# Tuning an antibody against a plant C2 NT-type domain

The target is a C2 NT-type domain-containing protein from commelinids: MFKLHRYRSDRFGEKVEFKLSNLQAVKVPRGWDKLLLSIVSVESGKTIARTGRATVRSGNCQWTETESIWVSQDDASKELEECRFKIVVSPASSRSVVIGEVTLNLADYLSSGETGPLLLPLKKCDSGTTLQVKITRLSKKISLTRF

The starting binder is an antibody Fv: VH: EVQLQQSGAELVKPGASVKLSCTASGFTITGYVMHWVKQRPEQGLEWIGRINPESGNTKYDPKFQGKATITADTSSNTAYLQLSSLTSEDTAVYYCARLMGEYYWGQGTTLTVSS VL: DIVLTQSQKFMSTSVGDRVSVTCKASQNVEGFFAWYQQKPGQSPKALIYSALNRQSGVPDRFTGSGSGTDFTLTISNVQSEDLAEYFCQQKFSKIVTFGGGTKLEIK

Here is the predicted structure of the unmutated complex.
Amino acid sequence: MFKLHRYRSDRFGEKVEFKLSNLQAVKVPRGWDKLLLSIVSVESGKTIARTGRATVRSGNCQWTETESIWVSQDDASKELEECRFKIVVSPASSRSVVIGEVTLNLADYLSSGETGPLLLPLKKCDSGTTLQVKITRLSKKISLTRF
Amino acid sequence: EVQLQQSGAELVKPGASVKLSCTASGFTITGYVMHWVKQRPEQGLEWIGRINPESGNTKYDPKFQGKATITADTSSNTAYLQLSSLTSEDTAVYYCARLMGEYYWGQGTTLTVSS
Amino acid sequence: DIVLTQSQKFMSTSVGDRVSVTCKASQNVEGFFAWYQQKPGQSPKALIYSALNRQSGVPDRFTGSGSGTDFTLTISNVQSEDLAEYFCQQKFSKIVTFGGGTKLEIK
Repeated sequence: MFKLHRYRSDRFGEKVEFKLSNLQAVKVPRGWDKLLLSIVSVESGKTIARTGRATVRSGNCQWTETESIWVSQDDASKELEECRFKIVVSPASSRSVVIGEVTLNLADYLSSGETGPLLLPLKKCDSGTTLQVKITRLSKKISLTRF
Repeated sequence: EVQLQQSGAELVKPGASVKLSCTASGFTITGYVMHWVKQRPEQGLEWIGRINPESGNTKYDPKFQGKATITADTSSNTAYLQLSSLTSEDTAVYYCARLMGEYYWGQGTTLTVSS
Repeated sequence: DIVLTQSQKFMSTSVGDRVSVTCKASQNVEGFFAWYQQKPGQSPKALIYSALNRQSGVPDRFTGSGSGTDFTLTISNVQSEDLAEYFCQQKFSKIVTFGGGTKLEIK
């Protein structure tokens, strides 16, 4: 096995998996056919996950897949309030277009075994579009890669 | 059943220090950020700060920097608030809280600073 | 600090009515917003978290609405046990702040 070791001596740690499921947007503005969600790290600005496209029906858009977000233990332990991610709703035809977005702090769910579906009001939209999501924390240990 | 049990009422003299405790049952504090809040009738709820008991990292409202010290003892499942150089302005009810997952508050500890 | 303003310090209502408690944030707090109930002699109890989401065990007659800077707690079909003070809270910033409270009187 090749050793993957960053020269700058990155801290090693466990990764925590969060599973986002029951993804649904409601009160979607008229005129959109298919939407996708992008999950963006607030700290890095990097898109870390993206759904497939889902069709808008009567202002509702539901993604049947689940998305996993892997958060390193180092990031989670920096200060639990630093695990912020944006969920960005975009047309499938143009990901640079933002229909709405919301910030989520996954640190709020590190020790919770459960959420019911959360309702998250989106900003940057004028129609009251709301995102529904269920967040499940999974205990997952990822071994450090060695030589 | 999740509970936060706080230490009993305190009557102390100005200039002294006091250490208030908050013991959790029904969960292990190492998985949560623990908060401390001050309440006075005329000033409402004032957030003091919080601790990550696993790492020991703290954050304080600047108004309480130097006044408050928050610590935790994971072996006893207890968070602590130490208040120093007490004055009459420190007379209040002090709450500990878990504001993560479901939210839980302790019953409060009344601190009276009087000569 | 993010200032939360509850413009009405006191409100009066009757059993069976609908009442709305409002809270305005000095800047956008997105969905990092909660509502509390505090009865005399008791600690605060959370009603609503993440702006819109009812804490388990809280009756359906309590609903949160709003986003950004303007938030509302609505109590429908008010009951006599709803006599309490209601506080808003934000944790968008690293410094948690609370509203000044609204005392609800039931006649």

Residues are numbered sequentially along each chain, not by an antibody scheme. The site spans the target's strands at V102–N105 and L118–P121, a short helix and loop at A107–S111, and a patch around L80. The light chain covers the strands, the heavy chain reaches L80 and S111, and both meet at the target's D108.

All structures and binding effects here are predictions from modelled interfaces, not measurements. Each mutant is made from, and compared with, the best design so far, called the parent.

## The light-chain loops and their heavy-chain neighbours

Light-chain L52F is predicted to weaken binding greatly. The parent's leucine, in CDR-H3's neighbouring loop CDR-L2, rests against the target's L119 and P121. The mutant cannot be placed reliably, so its contacts are unknown, but a larger, rigid ring may fit this strand poorly.

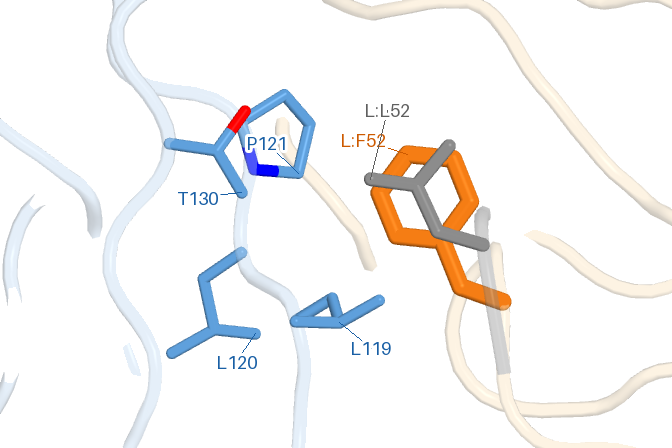
Light-chain L52F overlaid on the parent's pose near target L119 and P121, with the old side chain gray, the new one orange and target residues blue. Here and below, any dashes link polar atoms that lie close in one sampled model; the text follows the consensus of the predictions, so the two can differ.

Heavy-chain G101R with light-chain N53L makes the modelled interaction much weaker. The CDR-H3 glycine forms a backbone-to-backbone hydrogen bond with target D108, while the CDR-L2 asparagine touches target L118 and bonds to the L119 backbone. No dependable complex emerges. Leucine's side chain cannot supply that bond, though either mutation could be responsible.

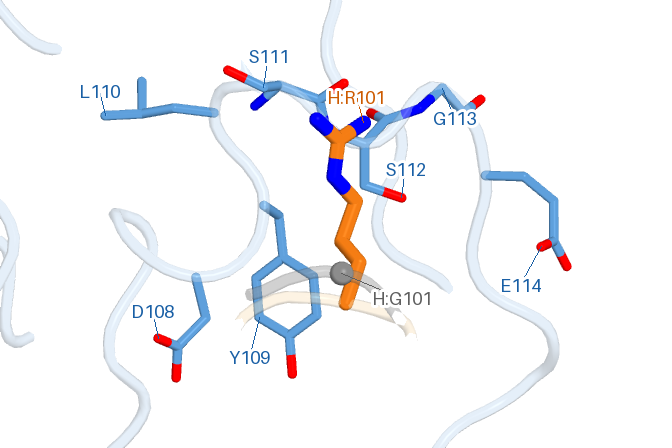
Heavy-chain G101R overlaid on the parent's pose beside target D108 through E114.

Light-chain E30T has a strongly negative predicted effect. This CDR-L1 glutamate hydrogen-bonds to the side chain and backbone of target T103 and forms a salt bridge with K123. The mutant's position is uncertain, but threonine lacks the charge and is probably too short to span both partners.

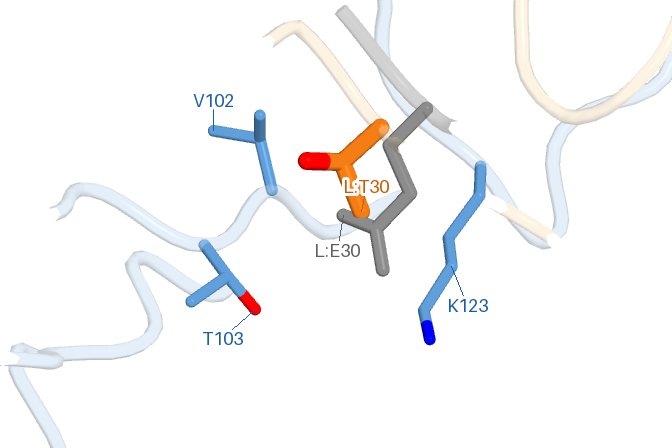
Light-chain E30T with target V102, T103 and K123.

With light-chain N53R, the antibody is predicted to bind far more weakly, and it finds no convincing orientation. Arginine can donate hydrogen bonds, so polarity alone seems insufficient. Asparagine's compact amide may be what lets it reach the target's L119 backbone while lying against L118.

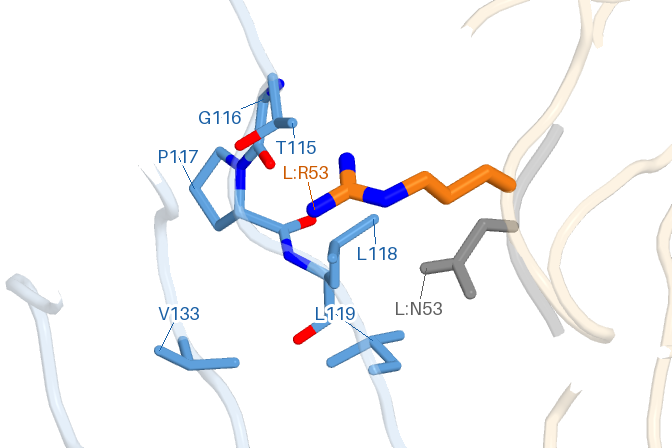
Light-chain N53R overlaid on the parent's pose near target T115, L118 and L119.

Pairing heavy-chain R50F with light-chain F32P is predicted to be severely damaging. In the parent, the CDR-H2 arginine forms a salt bridge with target E79, and the CDR-L1 phenylalanine lies across target R84 and T103–N105. The new arrangement is unresolved. Losing the charge, losing the broad ring or constraining the loop with proline could each contribute.

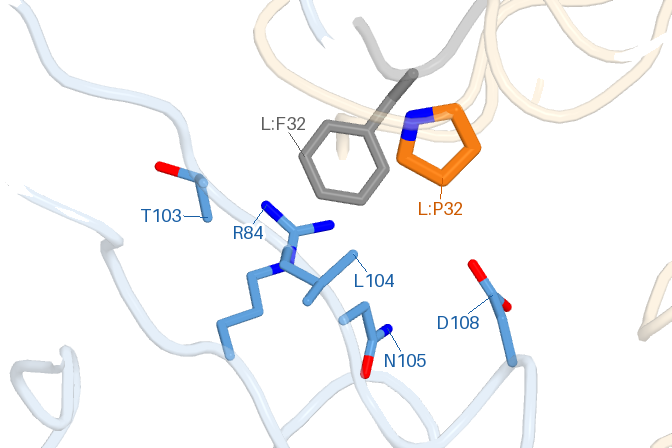
Light-chain F32P overlaid on the parent's pose beside target R84, T103, L104 and N105.

Light-chain N28I is predicted to weaken binding. This CDR-L1 asparagine only grazes target K123, and the mutant has no trustworthy placement, so the contacts do not explain the loss.

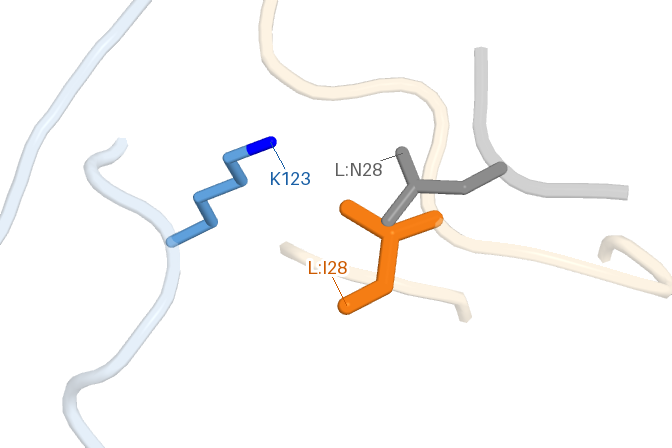
Light-chain N28I with target K123.

## The CDR3 loops around target D108

After light-chain K91L, the modelled interaction gets much weaker. The CDR-L3 lysine forms a salt bridge with target D108, which leucine cannot do. How the mutant sits is unclear, but it plausibly leaves an acidic group in the middle of the interface without a countercharge.

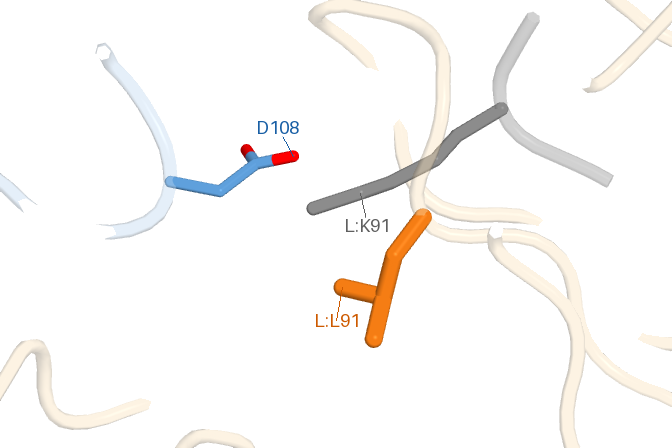
Light-chain K91L with target D108.

Heavy-chain M100Q is predicted to strengthen binding. The CDR-H3 methionine lies against target D108 and L110. Glutamine keeps the D108 contact and trades the L110 packing for a hydrogen bond to the backbone of target A107. It has a similar reach, and its polar tip probably suits this patch of backbone better. Elsewhere, light-chain N28 and E30 gain packing against target K123 and T103, respectively. This mutant becomes the parent.

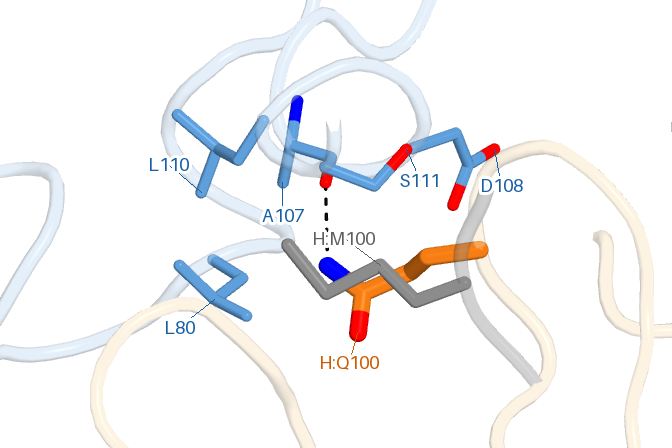
Heavy-chain M100Q with target A107, D108 and L110.

Heavy-chain V33L and Q100L together have a large negative predicted effect. The CDR-H1 valine only brushes target L80 in this parent, whereas the glutamine holds the A107 backbone. No reliable binding geometry results. Losing the amide is a plausible cause, but it cannot be separated from the added bulk at heavy-chain position 33.

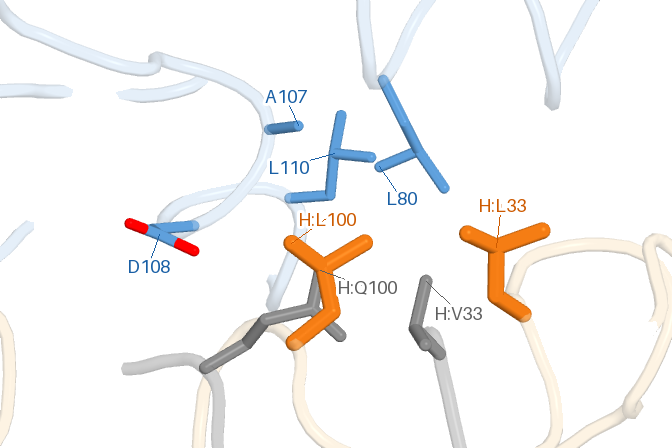
Heavy-chain Q100L and V33L with target L80, A107, D108 and L110.

## CDR-L1 and the target's strands

With light-chain G31V, the antibody is predicted to bind more tightly. Glycine scarcely reaches target P121, while valine nestles against V102, L120 and P121. A small branched side chain appears to cover hydrophobic surface that glycine leaves unused. The extra packing by light-chain N28 and E30 disappears, but the valine is carried forward alongside heavy-chain Q100.

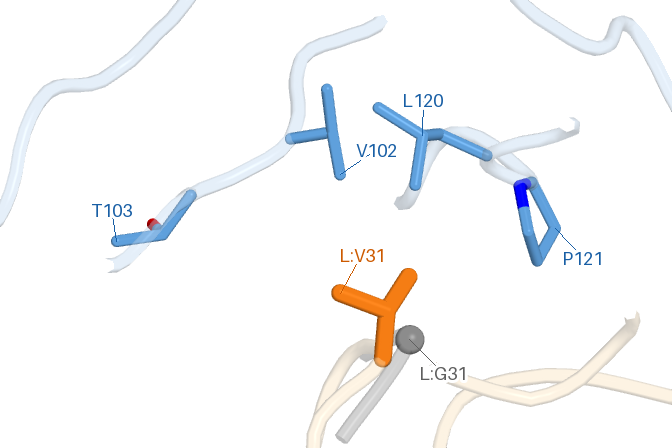
Light-chain G31V with target V102, L120 and P121.

Combining heavy-chain Q100L with light-chain V31Y is predicted to weaken binding sharply. Leucine contacts target D108 and Y109 but gives up the A107 hydrogen bond. Tyrosine keeps valine's partners and adds packing and a backbone hydrogen bond at target T103.

The antibody also shifts. Heavy-chain V33 and N52 settle against target L110, while heavy-chain Y32 and G101 lose their hydrogen bonds to target S111 and D108. Heavy-chain R50 loses its salt bridge too, which in this parent is with target E81. The local gains seem too small to repay these broken polar links, although neither mutation can be blamed alone.

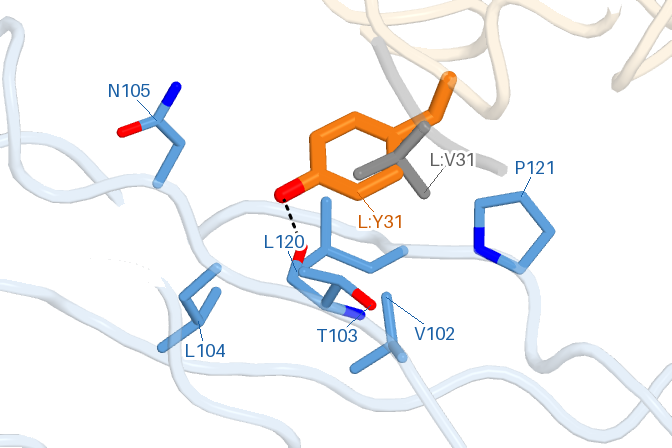
Light-chain V31Y with target V102, T103, L120 and P121.

Light-chain E30L plus V31L is predicted to be highly damaging, and the complex cannot be modelled with confidence. Leucine cannot reproduce glutamate's polar bonds to target T103 and K123, which echoes the E30T result. That loss could be enough, so it remains open whether leucine can replace valine against target V102, L120 and P121.

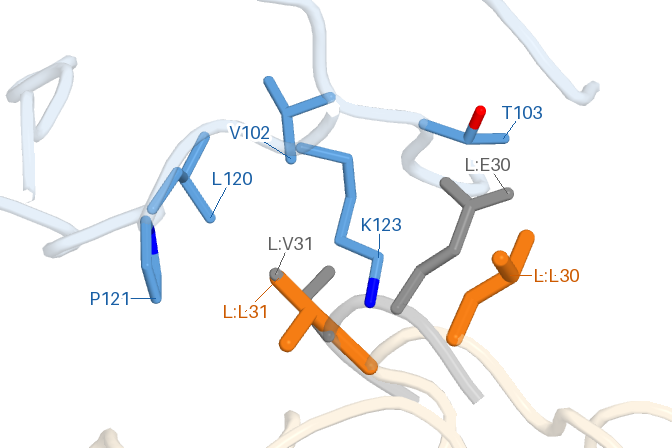
Light-chain V31L and E30L with target V102, T103, L120, P121 and K123.

## The heavy-chain loops and the rim of the site

Heavy-chain G31Y with G101L is predicted to be tolerated, with essentially no change in binding. In CDR-H1, glycine skims target L110, and tyrosine makes only glancing contact with Q73, L80 and L110. In CDR-H3, leucine retains the backbone bond to target D108, leans on Y109 and bonds through its backbone to S111. Heavy-chain R98 also gains a hydrogen bond to target S111.

The contacts do not reveal why these additions bring no net benefit, but they suggest that the D108 bond does not require glycine. The parent is unchanged.

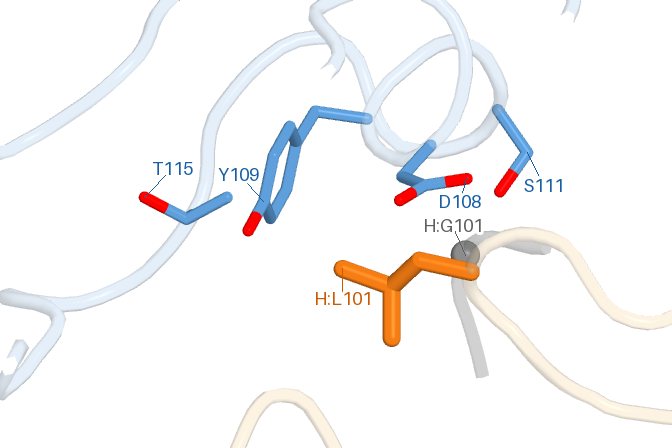
Heavy-chain G101L with target D108, Y109, S111 and T115.

Heavy-chain E54K with light-chain Q55H makes the modelled interaction stronger. The CDR-H2 glutamate hardly meets target S77, whereas lysine donates a hydrogen bond to the backbone of target Q73. A positive charge may also suit the target's nearby D74 and D75. Light-chain position 55, in CDR-L2, has no persistent contact before or after, and heavy-chain Y32 loses its bond to target S111. The lysine offers the more visible explanation, but neither mutation is tested alone, and both are kept.

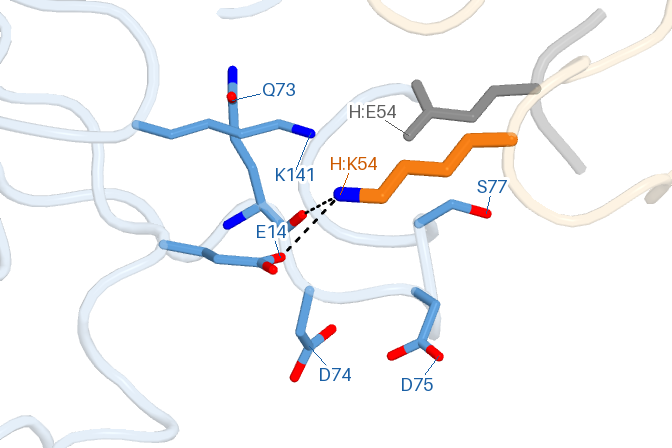
Heavy-chain E54K with target Q73, D74, D75 and S77.

## The whole interface

The best design overall carries heavy-chain E54K and M100Q with light-chain G31V and Q55H. Its interface is modelled with confidence, and it is predicted to bind far more tightly than the starting antibody.

Its sequence is: VH: EVQLQQSGAELVKPGASVKLSCTASGFTITGYVMHWVKQRPEQGLEWIGRINPKSGNTKYDPKFQGKATITADTSSNTAYLQLSSLTSEDTAVYYCARLQGEYYWGQGTTLTVSS VL: DIVLTQSQKFMSTSVGDRVSVTCKASQNVEVFFAWYQQKPGQSPKALIYSALNRHSGVPDRFTGSGSGTDFTLTISNVQSEDLAEYFCQQKFSKIVTFGGGTKLEIK

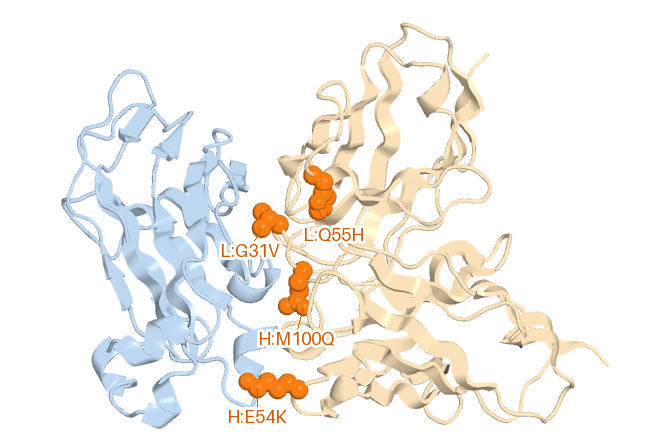
The whole final complex, with the target pale blue, the binder pale orange and side chains that differ from the start as orange spheres.

Around the target's A107 and D108, the predictions favor polar partners: an amide at heavy-chain 100, a backbone hydrogen bond from heavy-chain 101 and a positive charge at light-chain 91. At the rim, the favored design places heavy-chain R50 against target E81 and heavy-chain K54 by target Q73, though both positions are tested only in paired mutations.

Along the target's strands, the predictions favor closely fitted light-chain residues. These are an acid at 30 for target T103 and K123, a compact hydrophobic group at 31 for V102 and P121, leucine at 52 for L119 and P121, and a short amide at 53 for the L119 backbone. The aromatic ring of light-chain F32 also appears worth keeping.

The changes to avoid, by these predictions, are removing the charges at light-chain 30 and 91, enlarging light-chain 52 or 53, and probably replacing backbone-binding amides with leucine. Extra packing looks most useful when it leaves those polar anchors in place.